The starting design was a 121-residue nanobody (VHH) that sat against a Penicillium peptidylprolyl isomerase, mainly through CDR2 and CDR3. All structures and binding outcomes here came from computational prediction, and none was measured in the lab.

Target: MGVQRKIITRGSGGMPAIGDKISIHYTGWLYDAKKANKGFQGKQFDSSRTPGRGPLNVQIGVGQVIKGWDEAVQEMSLGEKSMLTITPDYAYGDKAVGKIPAGSTLIFEVELLKINDKSK

Starting nanobody: QVQLQESGGGVVGPGGSLRLACAFSGRTDDIIGIAWFRQTPGEERDFVAAINLKLDRTSYGDFVEGRFTITRDNAKNTVNLQMNFLKPEDTADYYCAAIVPSEDSPYTLYWGQGTQVTVSS

In silico complex, binder last:
């Protein structure tokens, strides 16, 4: 399964390729089966949108982020906002990381803001 | 496990051309892409070019500026980097890497041993 992507807002530009420098805003939640009416969004564990923070800047496709992001973001268009559901094997696996328990499925809202020198 | 071997490095004058090859073997079915990086002494490796073997899509670092072309040769399990209009600042060790979705997240990069490119002024 790995990662499922559901588009919230369509992008209009190109898609990132391996090695591209990208900028992303994101919010992450633990998956909660009891929250079907809220897109399975359980406890929020992180967001780039909190005051004092800004977009995450990474090179895509080269292992700087979890596999779920490396796969799904390469299919996103510049300006796209999407929800990602990521199984543990494509996230942090059996490791607890900060607020994320071992074996967690994660929900991310991601917005692709910039690919190299191009912005939405 | 995947194995990589670079070849084709050497010494050229400014404006010259070289063709690097990255031959990959072993467990190749899981390779997502092949990427080239370069490294000068005292610096981190810089991304040069990649080809995504699943999406058949190429990408290049900013400094390439249309001078390099990455291609694959499926018959030989080889990815080539054609480098044209070489400049002294292109002098570096060039490494290929295989990008593999190992059991661990994130992706794992398997590196070749490198091939030296020297552009003498």
């Amino acid at each position: 399964m790995g990662v499922q992507r559901k588009i919230i807002t369509r992008g209009s530009g190109g898609m990132p390729a391996i090695g591209d420098k990208i900028s992303i805003h994101y919010t992450g939640w633990l998956y909660d089966a009891k929250k079907a009416n809220k897109g399975f969004q359980g406890k929020q564990f992180d967001s780039s949108r909190t005051p004092g923070r800004g977009p995450l800047n990474v090179q895509i496709g080269v292992g700087q982020v979890i596999k779920g992001w490396d796969e799904a973001v390469q299919e996103m268009s510049l300006g796209e906002k999407s929800m990602l559901t990521i199984t543990p094997d494509y996230a942090y696996g059996d490791k607890a990381v900060g607020k994320i328990p071992a074996g967690s499925t994660l929900i991310f809202e991601v917005e692709l803001l910039k690919i190299n020198d191009k912005s939405k | 496990q995947v194995q990589l071997q670079e070849s084709g490095g050497g010494v050229v004058g400014p404006g010259g051309s070289l063709r690097l090859a990255c031959a990959f073997s072993g467990r190749t079915d899981d390779i997502i892409g092949i990427a080239w990086f370069r490294q000068t002494p005292g610096e981190e490796r810089d991304f040069v070019a990649a080809i995504n073997l699943k999406l058949d899509r190429t990408s290049y670092g900013d400094f390439v500026e249309g001078r390099f072309t990455i291609t694959r040769d499926n018959a030989k399990n080889t990815v080539n980097l054609q480098m044209n209009f070489l400049k002294p600042e292109d002098t570096a060790d060039y490494y290929c890497a295989a990008i593999v979705p190992s059991e661990d997240s994130p992706y794992t990069l398997y590196w070749g041993q490198g091939t030296q490119v020297t552009v003498s002024s």

In sequential numbering along each chain, the binder's Phe47, Ala50, Asn52 and Ile99 gathered around target Ile18, while its Arg57 and Ser59 hydrogen-bonded to nearby target backbone. CDR3 lay across the target's Gly61 to Gly63 loop and the helical residues Lys67 and Asp70, reaching as far as Ala91. Each mutant was compared with its parent, the best design up to that point.

The first mutant combined Arg57 to Met with Pro106 to Tyr, and the modelled interaction got much weaker. Arginine had hydrogen-bonded to the backbone of target Pro16 and Gln74, whereas methionine found no lasting contact. Tyr106 extended proline's contact with target Gly63 along to Ile66, and binder Asp104 gained a salt bridge to target Lys95. Losing the arginine may have outweighed those gains.

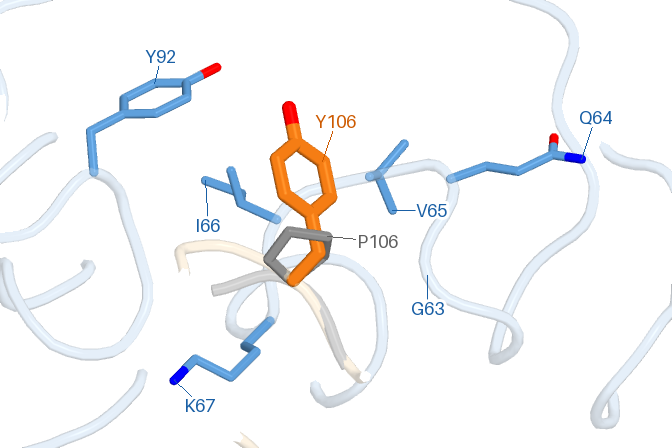
Pro106 to Tyr beside target Gly63 to Lys67 and Tyr92, with the old side chain gray, the new one orange and target residues blue. The close-ups each come from a single predicted structure, whose polar contacts are dashed; the text counts only contacts that most of the models share.

Ser59 to Thr was far inferior by the score. Serine had bonded to the backbone of target Ile18, and the mutant could not be placed reliably. Threonine keeps the hydroxyl, so its extra methyl group may have been hard to accommodate.

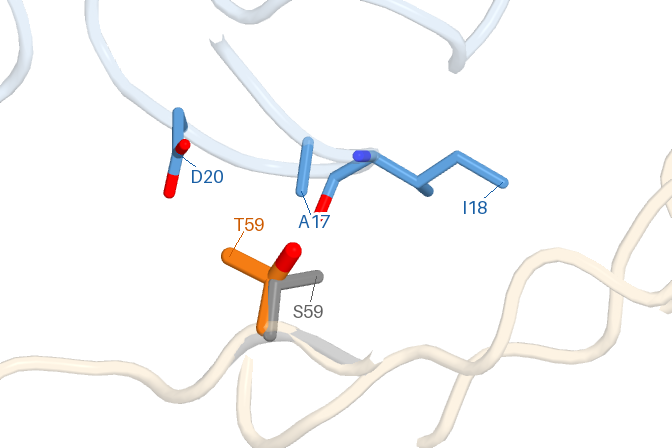
Ser59 to Thr, laid onto the parent's pose, near target Ala17, Ile18 and Asp20.

With Tyr107 to Asn and Leu109 to Tyr, the modelled interface deteriorated sharply. Tyr107 had rested against target Gly61, Lys67 and Asp70, and Leu109 against target Val62. Shrinking one and enlarging the other plausibly spoiled that fit, though the new arrangement was too uncertain to read.

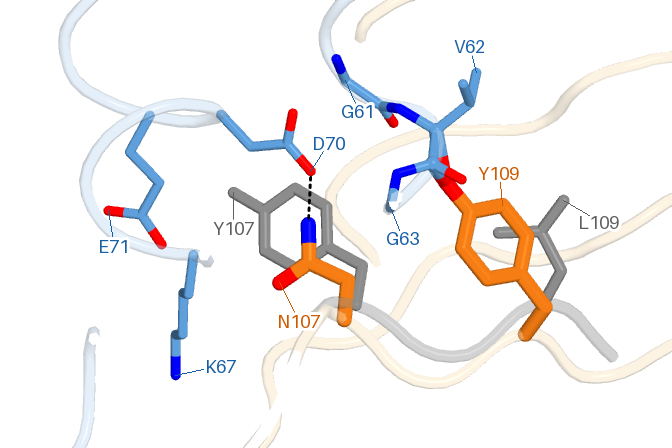
Tyr107 to Asn and Leu109 to Tyr, with target Gly61, Val62, Lys67 and Asp70.

Pairing Pro101 to Gly with Leu109 to Gln greatly weakened the modelled interaction and left no dependable binding mode. Proline had only grazed target Lys67. Glycine may have loosened CDR3, or polar glutamine may have suited target Val62 less well than leucine.

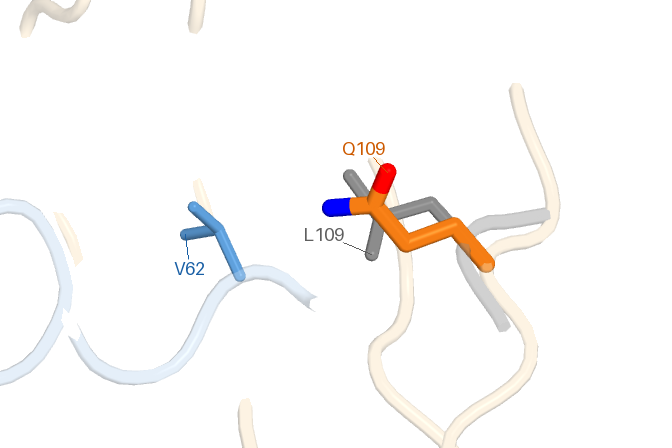
Leu109 to Gln, laid onto the parent's pose, beside target Val62.

Pro101 to Ser together with Glu103 to Asp made the modelled interaction much stronger. Ser101 formed a hydrogen bond to target Lys67, which proline's side chain cannot do, while Asp103 stayed at the fringe of target Lys67 and Asp89, as glutamate had. The new bond or a freer backbone may have helped, but the replacements were not separated. Both were carried forward in the new parent.

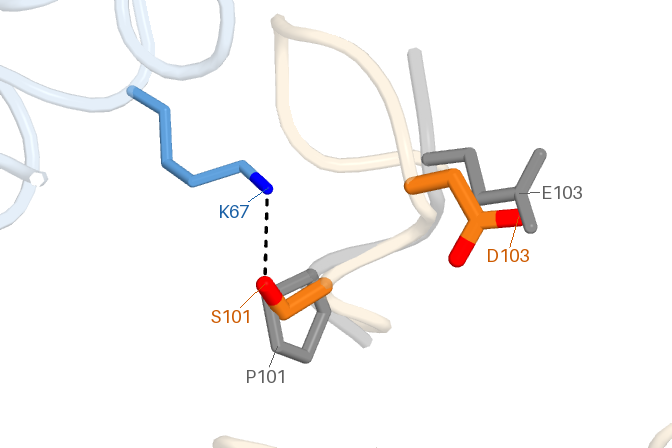
Pro101 to Ser and Glu103 to Asp around target Lys67.

Ser101 to Trp proved far inferior to this parent by the score. A large ring replaced the small residue bonded to target Lys67, and the complex became uncertain, suggesting limited room there.

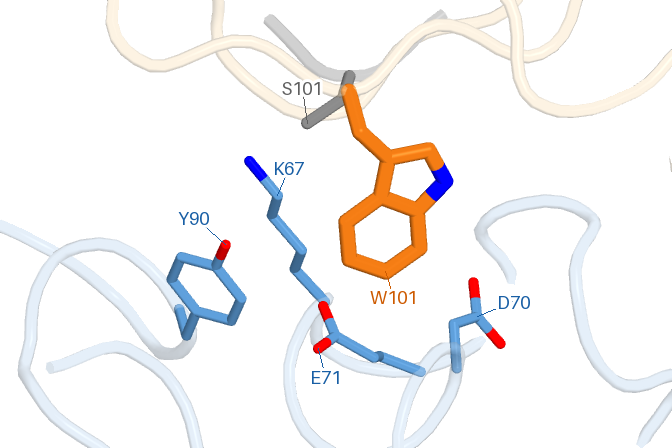
Ser101 to Trp among target Lys67, Asp70, Glu71 and Tyr90.

After Ser105 to Met, the modelled interface deteriorated. Serine had nestled against target Lys67, Tyr90 and Ala91, bonding to the backbone of Lys67 and Ala91. Methionine merely brushed Lys67, and binder Pro106 came away from target Gly63. A long side chain without a hydrogen-bond donor seemed a poor match for this exposed backbone.

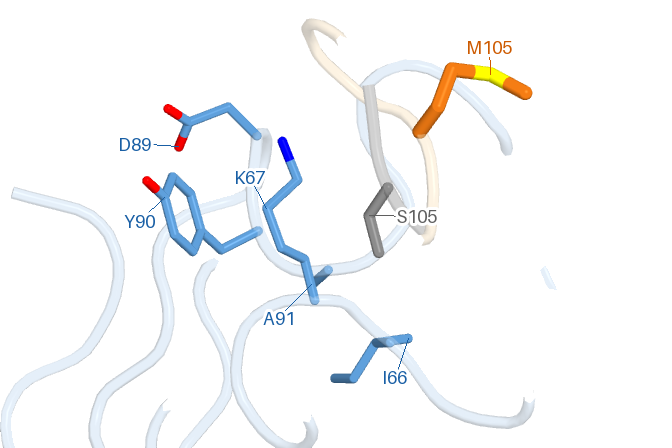
Ser105 to Met near target Lys67, Tyr90 and Ala91.

The mutant carrying Ser59 to Phe and Tyr107 to Thr had a much weaker modelled interaction, with no trustworthy placement. It removed both the hydroxyl that bonded to target Ile18 and the ring lying on target Gly61, Lys67 and Asp70, so either loss could have been responsible.

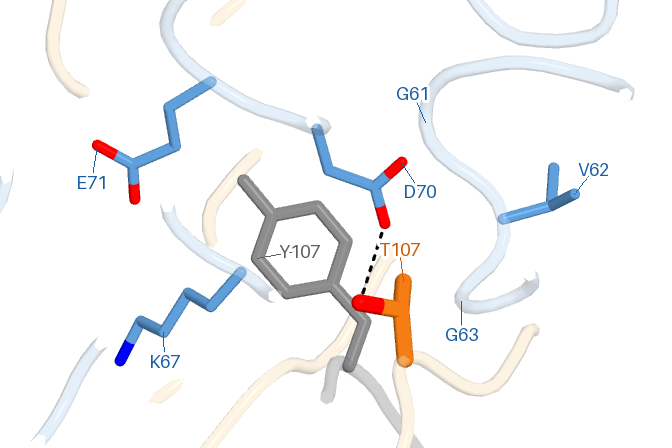
Tyr107 to Thr facing target Gly61, Lys67 and Asp70.

Ile51 to Asn plus Tyr107 to His was far inferior by the score. Position 51 lost only a marginal contact with target Ile18, although a polar residue there could have unsettled the nanobody's core. The smaller histidine ring still met target Lys67 and Asp70 but no longer Gly61, and binder Ser101 lost its bond to Lys67.

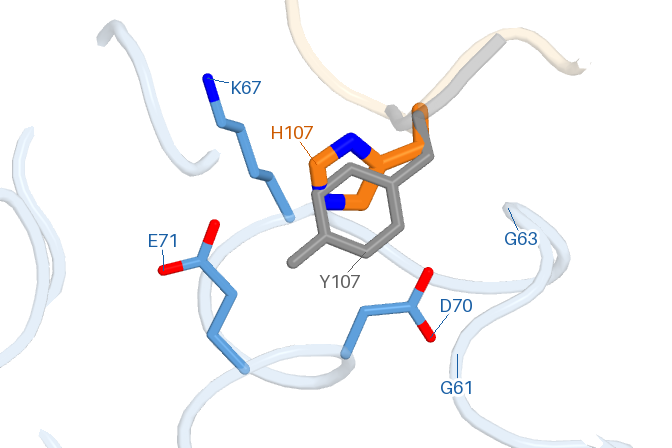
Tyr107 to His alongside target Gly61, Lys67 and Asp70.

When Ser59 to Ile was combined with Ser102 to Ile, the modelled interface deteriorated badly and its geometry became unreliable. Ser102 had bonded to target Lys67 through its backbone, which isoleucine could in principle preserve. That made the loss of Ser59 beside target Ile18 the likelier cause, in keeping with the threonine result.

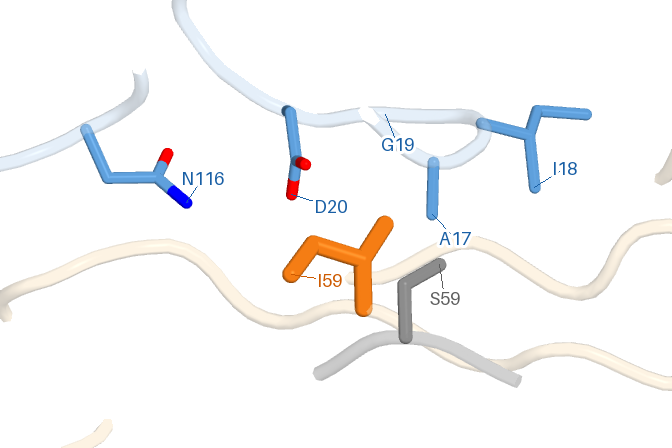
Ser59 to Ile by target Ala17 to Asp20 and Asn116.

Gly33 to Thr, in CDR1, left the modelled interaction far weaker. Glycine had hardly reached target Ile18, and the mutant gave no clear contacts to explain the drop. A branched side chain may have crowded the binder residues surrounding Ile18.

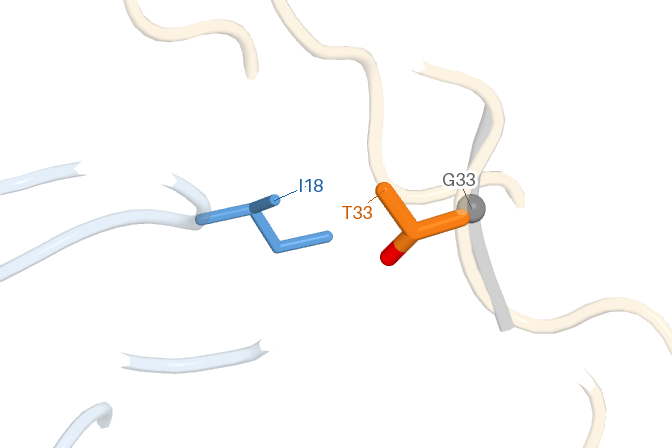
Gly33 to Thr, laid onto the parent's pose, next to target Ile18.

Pro106 to Tyr, this time alone, improved the modelled interface. Where proline had met only target Gly63, tyrosine spread over Gln64, Val65 and Ile66. Binder Ser105 now bonded to target Lys67 through its own backbone and left target Tyr90, while Ser101 lost its hydrogen bond. Broader coverage of the loop apparently outweighed these losses, which also cast suspicion on Met57 in the first mutant. Tyr106 joined Ser101 and Asp103 in the parent.

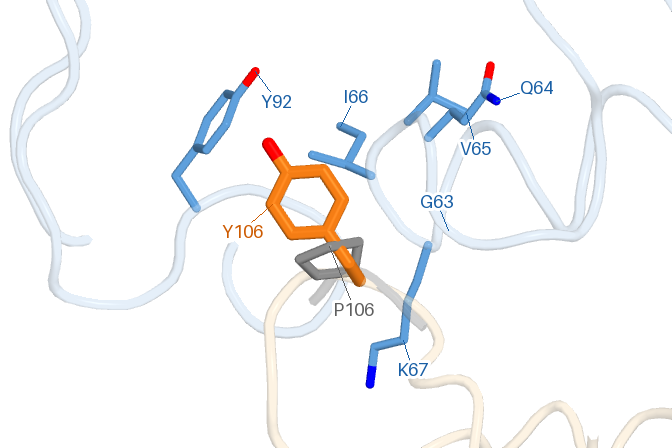
Pro106 to Tyr against target Gly63 to Lys67 and Tyr92.

Thr58 to Ser left the modelled interaction essentially unchanged. Both residues only skimmed target Ala17, so the methyl group seemed to matter little. The parent kept threonine.

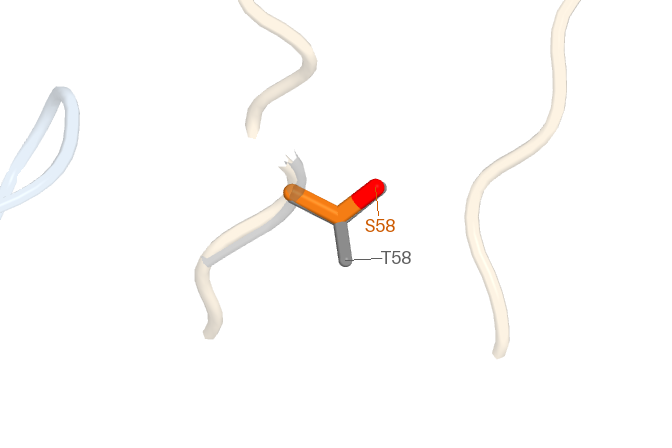
Thr58 to Ser, with no target residue close enough to be drawn.

Asp29 to Phe with Tyr106 to Gly came out far inferior by the score. Position 29 had no persistent target contact in either form. Gly106 gave up target Gln64, Val65 and Ile66 for a glancing contact with Lys67, and binder Arg57 lost touch with target Met15. The missing ring, perhaps with added loop flexibility, was the likeliest explanation.

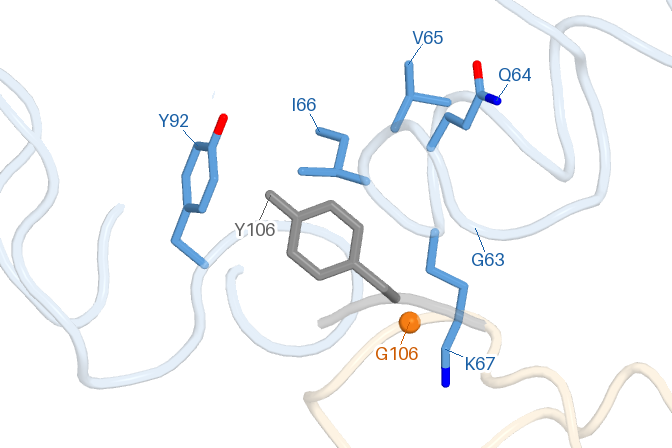
Tyr106 to Gly opposite target Gln64, Val65, Ile66 and Lys67.

Arg57 to Gln and Leu109 to Met together weakened the modelled interaction. Methionine retained leucine's contact with target Val62. The shorter glutamine, however, kept neither arginine's contacts with target Met15 and Ala17 nor its bonds to the Pro16 and Gln74 backbone. Binder Asn52 also lost a bond to Gln74, and Ser59 its contact with Ala17, pointing to CDR2 as the probable source of the decline.

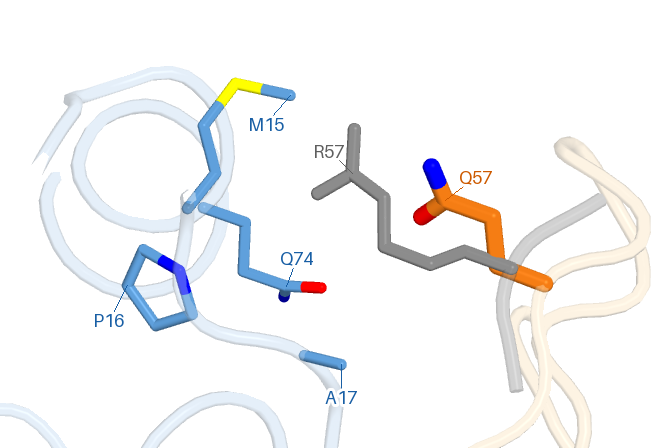
Arg57 to Gln with target Met15, Pro16, Ala17 and Gln74.

With Ser105 to Asn and Tyr107 to Glu, the modelled interface deteriorated severely. Asparagine kept serine's bonds, added one to the backbone of target Pro88, and lay against target Ala91 and Tyr92. Glutamate, though, lost target Gly61 and Lys67 and put a negative charge beside Asp70. Repulsion and the absent ring probably overwhelmed any gain at 105.

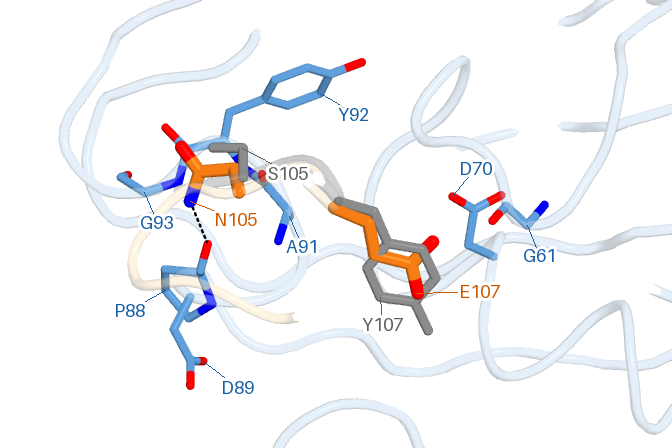
Ser105 to Asn and Tyr107 to Glu, with target Gly61, Asp70, Pro88, Ala91 and Tyr92.

The single replacement Ile99 to Gln made the modelled interaction much weaker. Isoleucine had formed a hydrophobic contact with target Ile18, and the mutant had no convincing position on the target. Burying a polar amide there would presumably be costly.

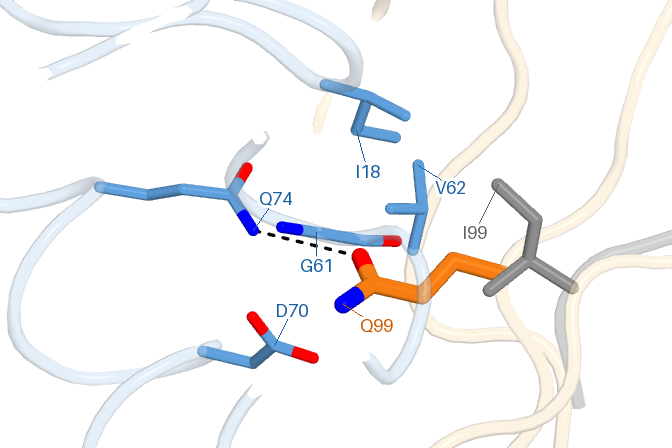
Ile99 to Gln near target Ile18, Gly61, Val62, Asp70 and Gln74.

Tyr106 to Phe with Tyr107 to Asp was inferior by the score. Phenylalanine still covered target Gln64 to Ile66 and also reached Tyr92, so those contacts did not require the hydroxyl. Aspartate kept contact with target Lys67 but lost Gly61 and brought its charge close to Asp70, which was the more likely liability.

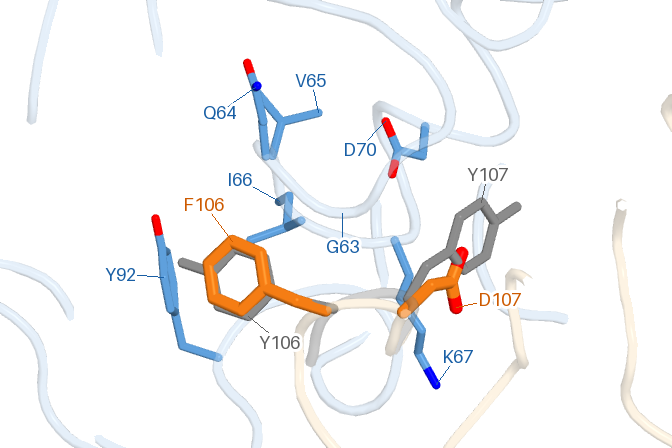
Tyr106 to Phe and Tyr107 to Asp, with target Gln64 to Lys67, Asp70 and Tyr92.

The best design overall carried Pro101 to Ser, Glu103 to Asp and Pro106 to Tyr. It was far superior to the start by the score, and its interface was predicted with confidence, although binder Asp62 sat near the similarly charged target Asp117.

Final nanobody: QVQLQESGGGVVGPGGSLRLACAFSGRTDDIIGIAWFRQTPGEERDFVAAINLKLDRTSYGDFVEGRFTITRDNAKNTVNLQMNFLKPEDTADYYCAAIVSSDDSYYTLYWGQGTQVTVSS

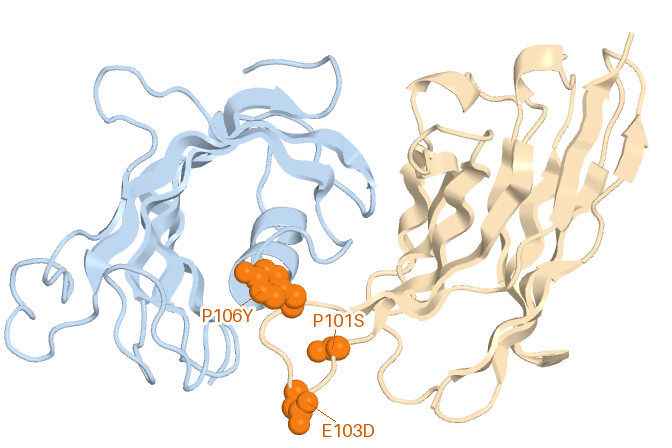
The final complex, with the target pale blue, the binder pale orange and side chains that differ from the start as orange spheres.

The predictions favored a binder that enclosed target Ile18 with Phe47, Ala50, Asn52 and a hydrophobic Ile99, and that reached the neighbouring target backbone with a small Ser59 and a long, hydrogen-bonding Arg57. In CDR3 they favored Ser101 and Asp103 as a pair, backbone bonds to target Lys67, and a small polar residue at 105. They also preferred an aromatic ring at 106 over target Gln64 to Ile66, and tyrosine at 107 spanning target Gly61, Lys67 and Asp70, with an aliphatic residue at 109 on target Val62. The evidence for 107 and 109 was less direct, since neither was replaced alone. The things to avoid, by these predictions, were added bulk at binder positions 33 and 59, a large ring at 101, a polar residue at 99, a long nonpolar one at 105, and a negative charge facing target Asp70.